The target is 2-amino-4-hydroxy-6-hydroxymethyldihydropteridine pyrophosphokinase from Balneolales.

Target sequence: MAQVVVALGSNLGDRRAHLASAKAFLSTLSSTPVAASAIYETEPVGEISTRTYFNAVCSFRTDLPPFSLLEQLKMYENHHGRDAEAPRWSNRTIDLDIIDYDRMVIARQRLHVPHPEYSKRLFVLCPLQEIHPDWTDLRTGRTIDEMITVSPKIEVFKTDLNW

Starting minibinder: MLDYIKEKILEFSKENGVKIKVREGEGPQTLFIKLDDDDVAVIYKKSLKVYAGYYFDNGEFKPFSSSNKEEMAEKVLEVLKLLKEKR

Here is the predicted structure of the unmutated complex.
């Protein structure tokens, strides 16, 4: 069984409901109860859009190998909340990213774990800190606090939404 | 691990003239199912004792499971029949 961390994001439609639905999906992949952060609201930087993101992190244990996990996350992303008649280029209702798989560095053409940019993204780091306050980056050894301090500043607000 | 269920899916495909492809994931415990070249369902071993699966109904995630491989195969075939009827 591997301990995994998945980041969730949504900026379309009922963002809370999309995150809740995705957490339920992750629960079906998990052999343990899913540990979830609060939902964080983040402002897009330099965007024309007025839609903010809802972001969260889930941590759970699974018997799925890393590529099987990736493929199931992709299956969910490609189908969830999409009109059956929508063009394949339509925007996704949910983004799912593998942040950690059993504290392994995986660098393959289709799978990079940890996600290369996570350590610079407050919308990942803030929810991650909530559920894993002792987290360290595999590549640099930096603590979660250190990564938050040096990351580009964006507005991140911890909500009290239930999900 | 999923050989019985895969066999029943392919048997259904032949018996009903339904275009179904089954791809195994990189791990031996997952099947990805295409109906008429569309990805429609996933079947996997969740644990030693649990078979799990899901499909999407107009974008809505629909999970199902069983601890019995024969019962699971029956559920999978019911899902495939349902999805075919909606096309």
């Amino acid at each position: 069984m591997a301990q995994v961390v998945v980041a969730l994001g949504s900026n379309l439609g009922d963002r809370r409901a999309h995150l809740a639905s995705a957490k339920a999906f992750l629960s079906t992949l998990s052999s343990t109860p899913v540990a979830a952060s609060a939902i964080y609201e983040t402002e897009p930087v330099g965007e024309i859009s007025t839609r903010t993101y809802f972001n969260a992190v889930c941590s759970f244990r699974t018997d799925l190998p890393p590529f099987s996990l990736l493929e199931q996350l992709k299956m969910y992303e490609n189908h969830h909340g999409r009109d059956a008649e929508a063009p394949r280029w339509s925007n996704r209702t949910i983004d799912l990213d593998i942040i950690d798989y059993d504290r392994m560095v995986i660098a393959r053409q289709r799978l990079h774990v940890p996600h290369p940019e996570y350590s610079k993204r407050l919308f990942v780091l803030c929810p991650l800190q909530e559920i894993h306050p002792d987290w360290t980056d595999l590549r640099t050894g930096r603590t979660i606090d250190e990564m938050i301090t040096v990351s580009p500043k964006i507005e991140v607000f911890k909500t009290d939404l239930n999900w | 691990m999923l050989d019985y269920i895969k066999e029943k899916i392919l048997e259904f495909s032949k018996e009903n003239g339904v275009k179904i492809k089954v791809r195994e994931g990189e791990g031996p415990q997952t099947l990805f199912i295409k109906l008429d070249d569309d990805d429609v369902a996933v079947i996997y071993k969740k644990s030693l004792k649990v078979y799990a699966g899901y499909y999407f109904d107009n974008g809505e995630f629909k999970p199902f499971s069983s601890s019995n491989k024969e019962e699971m195969a029956e559920k999978v075939l019911e899902v495939l029949k349902l999805l075919k009827e909606k096309r």

All structures here are computer models, and the effects on binding are predicted from them rather than measured.

## Step 1: Position 61

Problem: The binder's Phe61 rests against the target's Phe25, Thr28 and Tyr76. What does changing Phe61 to Val do?

Solution: The variant ranks lower and has no reliable pose. Valine is probably too short to span these helix residues. The starting design remains the template for further substitutions.

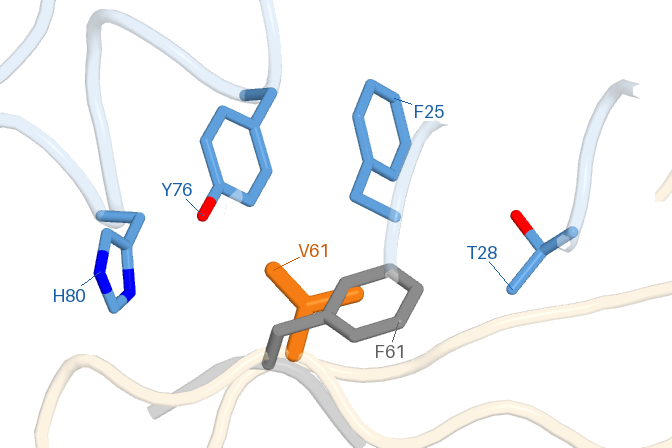
Phe61 to Val, with the old side chain gray, the new one orange, and target Phe25, Thr28, Tyr76 and His80 blue. In every panel, a dashed line is a polar contact in that particular model; the discussion ignores those that don't recur across predictions.

## Step 2: Positions 27 and 39

Problem: The binder's Gly27 has no steady partner, while its Asp39 touches target Met75 and makes a backbone hydrogen bond to His79. How do Gly27 to Ile and Asp39 to Thr fare together?

Solution: They come out far behind in the prediction, and the binder cannot be placed confidently. Lost loop flexibility at 27 or lost charge at 39 could be responsible.

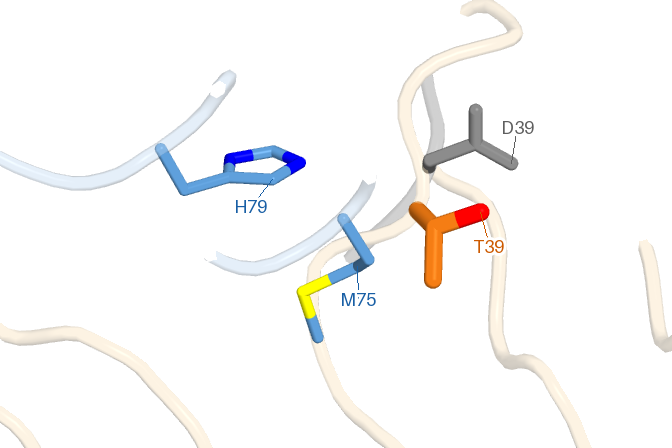
Asp39 to Thr, beside target Met75 and His79.

## Step 3: Positions 28 and 43

Problem: Neither Pro28, in a binder loop, nor Ile43, in its third strand, consistently touches the target. What follows from Pro28 to Gly with Ile43 to Val?

Solution: The pair ranks higher and becomes the template. Both positions stay out of contact, but binder Gln29 now meets target Leu64. A more flexible loop may help, though neither substitution is tested alone.

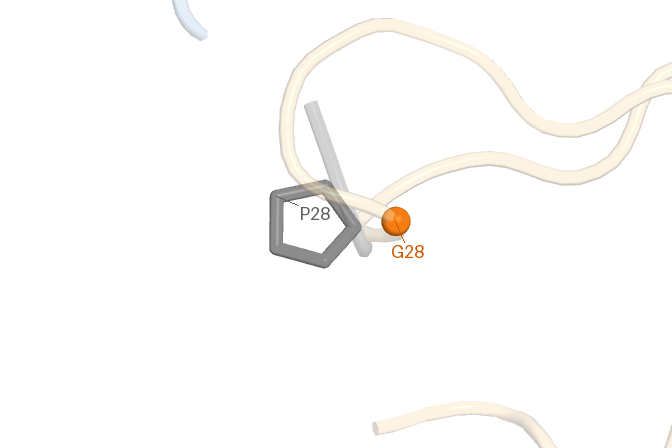
Pro28 to Gly, with no target residue near enough to draw.

## Step 4: Position 39

Problem: Asp39, on the binder's third strand, contacts target Met75 and His79. What is the effect of Asp39 to Glu?

Solution: This design is predicted to bind more tightly and becomes the template. Glutamate keeps the charge and adds reach, but the contacts are unchanged and do not explain the gain.

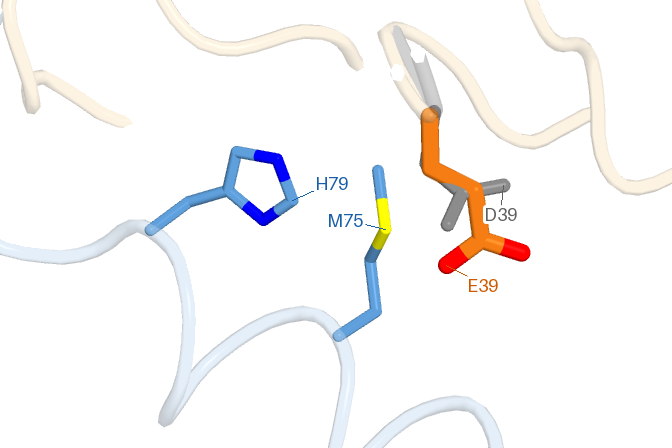
Asp39 to Glu, beside target Met75 and His79.

## Step 5: Positions 44 and 53

Problem: Binder Tyr44 hydrogen-bonds to the backbone of target Thr28 and lies against Leu29 and Gln72. Binder Gly53, one strand over, has no steady contact. What comes of Tyr44 to Trp with Gly53 to Ala?

Solution: Together they are predicted to stabilize the complex greatly, and both enter the template. Neither new residue steadily touches the target. However, binder Phe32 and Ala41 gain contact with target Met75, and binder Asp37 forms a salt bridge with target Arg88. The binder seems to settle differently, through either substitution or both.

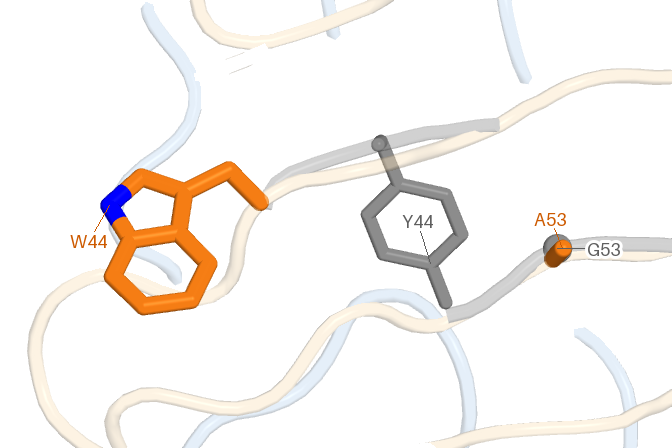
Tyr44 to Trp and Gly53 to Ala, with the old binder laid onto the new pose and no target residue near enough to draw.

## Step 6: Position 56

Problem: Phe56, on the binder's fourth strand, nestles against target Tyr76, His79 and His80. How does Phe56 to Tyr compare?

Solution: It ranks far lower. The ring loses target Tyr76, and the Arg88 salt bridge is among the losses elsewhere. The added hydroxyl may be hard to bury here.

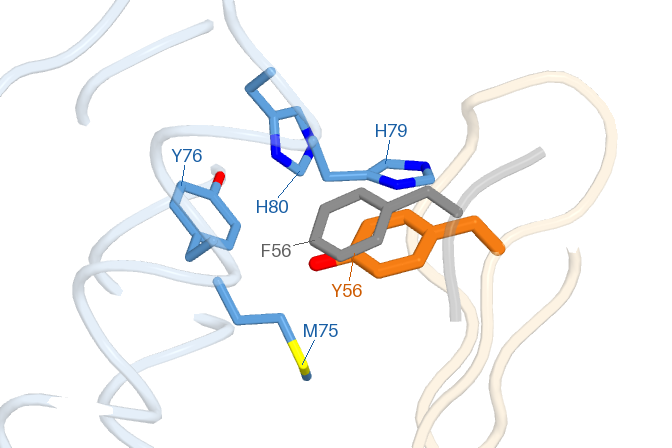
Phe56 to Tyr, among target Met75, Tyr76, His79 and His80.

## Step 7: Position 54

Problem: Binder Tyr54, on the same strand, lies against target Phe25, Gln72 and Met75 and hydrogen-bonds to Gln72. What happens with Tyr54 to Ala?

Solution: The variant is predicted to bind much more weakly. Alanine keeps none of these contacts, and removing the ring probably leaves a gap in the middle of the interface.

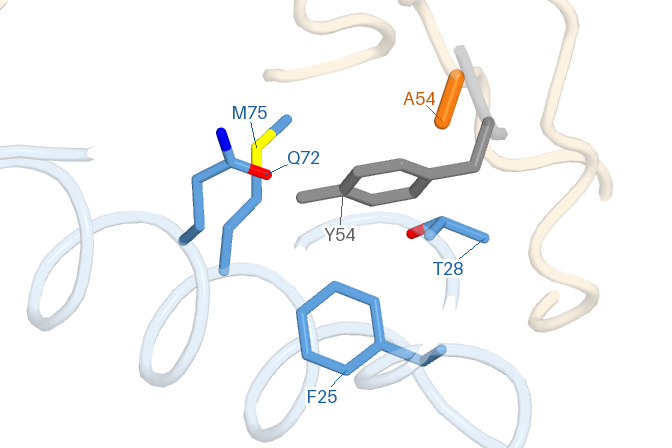
Tyr54 to Ala, with target Phe25, Thr28, Gln72 and Met75.

## Step 8: Positions 58 and 61

Problem: The binder's loop residue Asn58 grazes target Arg82, Asp83 and Ala84, while its Phe61 covers target Ala24, Phe25, Thr28 and Tyr76. What do Asn58 to Ser and Phe61 to Lys do?

Solution: The prediction puts them far behind, with no dependable pose. A charge on this largely nonpolar patch is the likelier cause, though the serine may contribute.

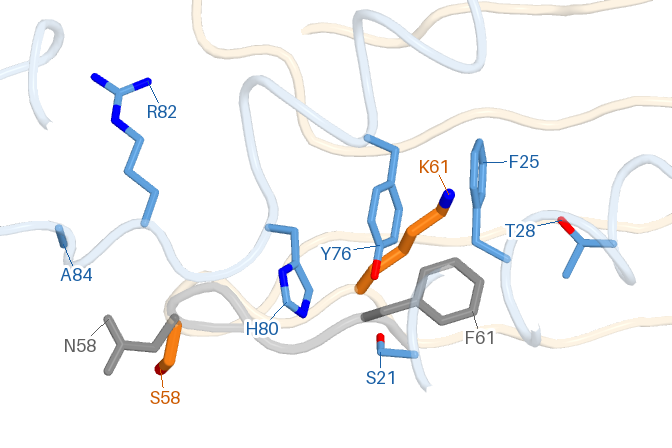
Phe61 to Lys and Asn58 to Ser, laid onto the template's pose near target Phe25, Thr28, Tyr76, Arg82 and Ala84.

## Step 9: Positions 23 and 26

Problem: Binder Arg23 forms a salt bridge with target Glu71. Binder Glu26 touches target Phe67 and makes a backbone hydrogen bond to Ser68. How do Arg23 to Lys and Glu26 to Tyr perform?

Solution: They are predicted to destabilize the complex greatly. The tyrosine contacts target Pro65, Phe67 and Glu71, but lysine drops the Glu71 salt bridge, and the one to Arg88 also disappears. Those losses may outweigh the new packing.

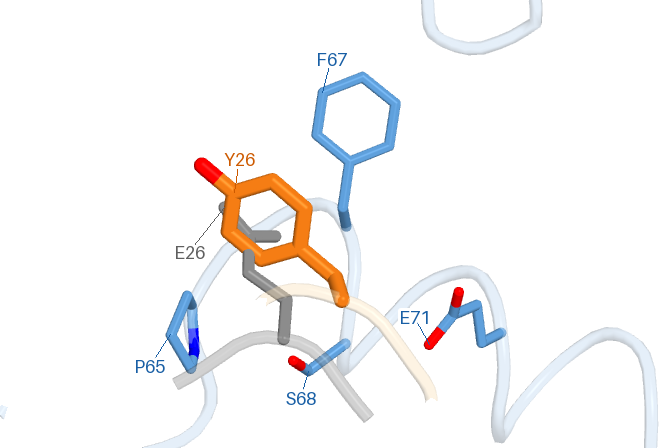
Glu26 to Tyr, with target Pro65, Phe67, Ser68 and Glu71.

## Step 10: Positions 54 and 61

Problem: The binder's Tyr54 and Phe61 share target Phe25 and also reach Gln72 and Tyr76, respectively. What results from Tyr54 to Gln with Phe61 to Leu?

Solution: The design ranks far lower, and its placement is uncertain. Glutamine can hydrogen-bond and leucine is hydrophobic, but together they probably cannot replace two broad rings.

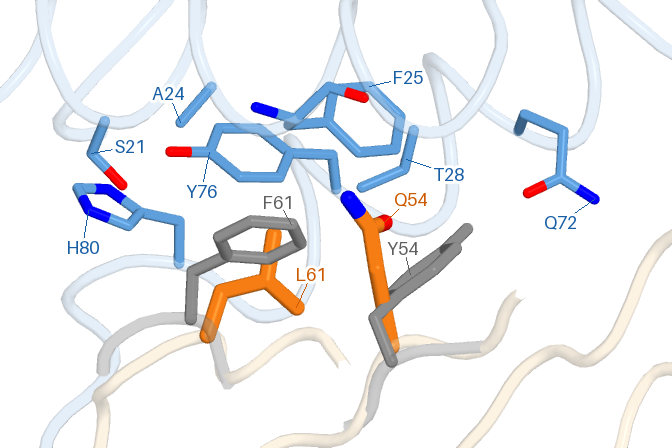
Tyr54 to Gln and Phe61 to Leu, laid onto the template's pose near target Phe25, Thr28, Gln72 and Tyr76.

## Step 11: Positions 47 and 61

Problem: Ser47, in a binder loop, touches target Met1 and hydrogen-bonds to Asp63 through both backbone and side chain. Binder Phe61 covers the patch around target Phe25. What about Ser47 to Arg with Phe61 to Ser?

Solution: Much weaker binding is predicted. Arginine loses the side-chain bond to target Asp63, and the serine at 61 only brushes target Tyr76. Either loss could matter.

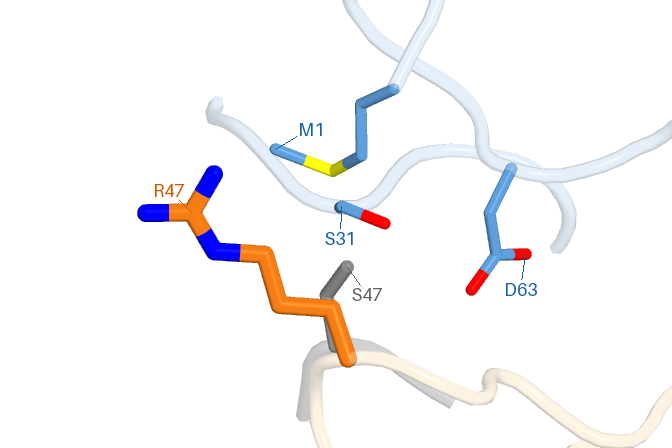
Ser47 to Arg, with target Met1, Ser31 and Asp63.

## Step 12: Position 54

Problem: Binder Tyr54 spans target Phe25, Gln72 and Met75. Where does Tyr54 to His rank?

Solution: It ranks far below the template. Histidine retains only target Phe25, suggesting that this smaller, more polar ring cannot reach across the site.

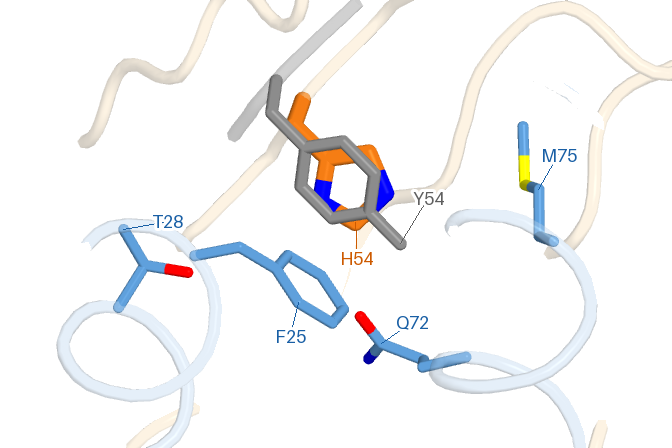
Tyr54 to His, with target Phe25, Thr28, Gln72 and Met75.

## Step 13: Positions 23 and 61

Problem: Binder Arg23 pairs with target Glu71, and binder Phe61 meets target Ala24, Phe25, Thr28 and Tyr76. What is the effect of Arg23 to Phe with Phe61 to Met?

Solution: The pair comes out behind in the prediction. The Glu71 salt bridge is gone, and methionine holds only target Phe25 and Tyr76, perhaps standing in partly for the ring.

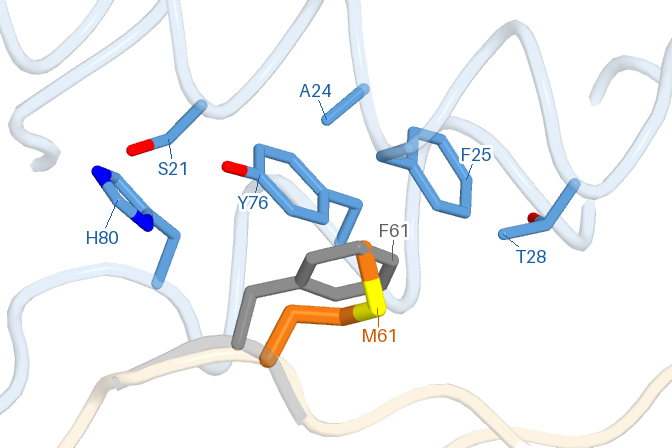
Phe61 to Met, near target Ala24, Phe25, Thr28 and Tyr76.

## Step 14: Position 49

Problem: Lys49, on the binder's fourth strand, has no lasting target contact. What does Lys49 to Asp do?

Solution: The charge reversal is predicted to destabilize the complex. Aspartate makes no steady contact either. Contacts shift elsewhere, including loss of the salt bridge to target Arg88, but nothing local explains why.

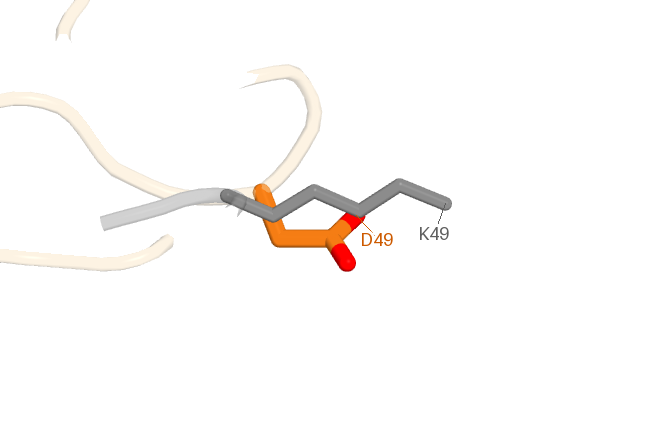
Lys49 to Asp, with no target residue near enough to draw.

## Step 15: Positions 31 and 54

Problem: Binder Leu31 has no steady target partner, while binder Tyr54 touches target Phe25 and Met75 and hydrogen-bonds to Gln72. How do Leu31 to Ile and Tyr54 to Phe fare?

Solution: They rank far lower. Phenylalanine keeps target Phe25 and Met75 but loses Gln72. This points to the missing hydroxyl, although the isoleucine cannot be ruled out.

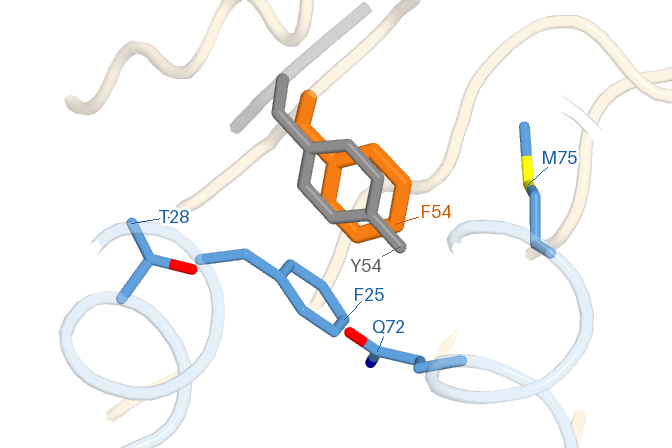
Tyr54 to Phe, with target Phe25, Thr28, Gln72 and Met75.

## Step 16: Positions 26 and 41

Problem: Binder Glu26 contacts target Phe67 and Ser68, and binder Ala41 sits against target Met75. What follows from Glu26 to Gln with Ala41 to Thr?

Solution: The variant falls far behind in the prediction and finds no convincing pose. Threonine may crowd the methionine, or the lost charge at 26 may matter.

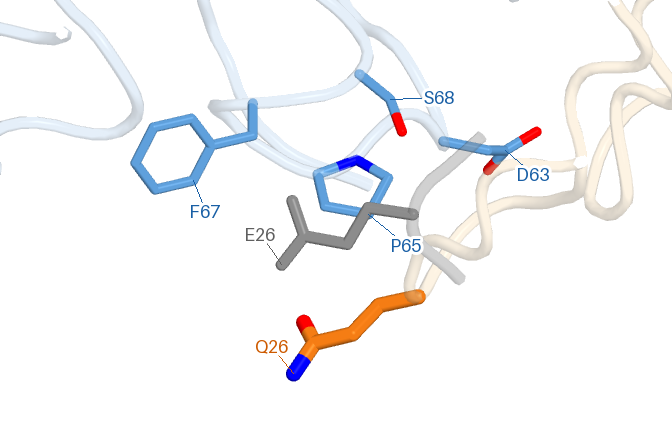
Glu26 to Gln, laid onto the template's pose near target Asp63, Pro65, Phe67 and Ser68.

## What the predictions favor

The best design is the template from step 5, which ranks far above the start. It carries Pro28 to Gly, Asp39 to Glu, Ile43 to Val, Tyr44 to Trp and Gly53 to Ala.

Final sequence: MLDYIKEKILEFSKENGVKIKVREGEGGQTLFIKLDDDEVAVVWKKSLKVYAAYYFDNGEFKPFSSSNKEEMAEKVLEVLKLLKEKR

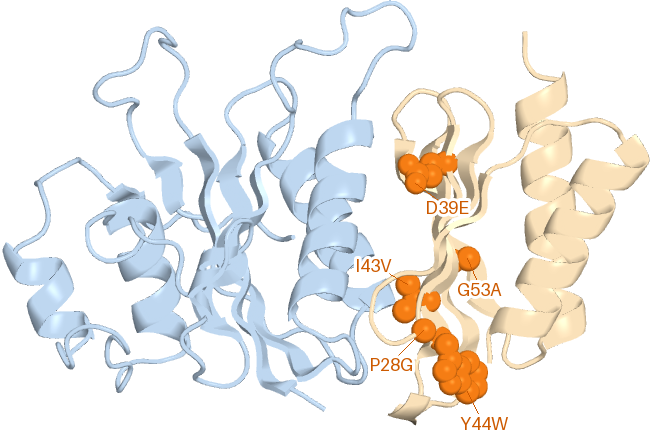
The final complex, with the target pale blue, the binder pale orange and side chains that differ from the start as orange spheres.

The predictions favor aromatic side chains on the binder's strands, laid against the target's helices. Position 54 prefers tyrosine, which reaches target Phe25 and Met75 while hydrogen-bonding to Gln72. Phenylalanine suits position 56, against target Tyr76, His79 and His80, and position 61, against target Ala24, Phe25, Thr28 and Tyr76.

Around this core, glutamate is favored over aspartate at 39. The best model also has salt bridges from binder Arg23 and Asp37 to target Glu71 and Arg88, respectively, and a small alanine at 41, though none is tested alone. Binder Gly28 with Val43, and Trp44 with Ala53, are favored as pairs and seem to act indirectly.

The predictions argue against smaller or more polar residues at 54 and 61, an added hydroxyl at 56, and aspartate at 49.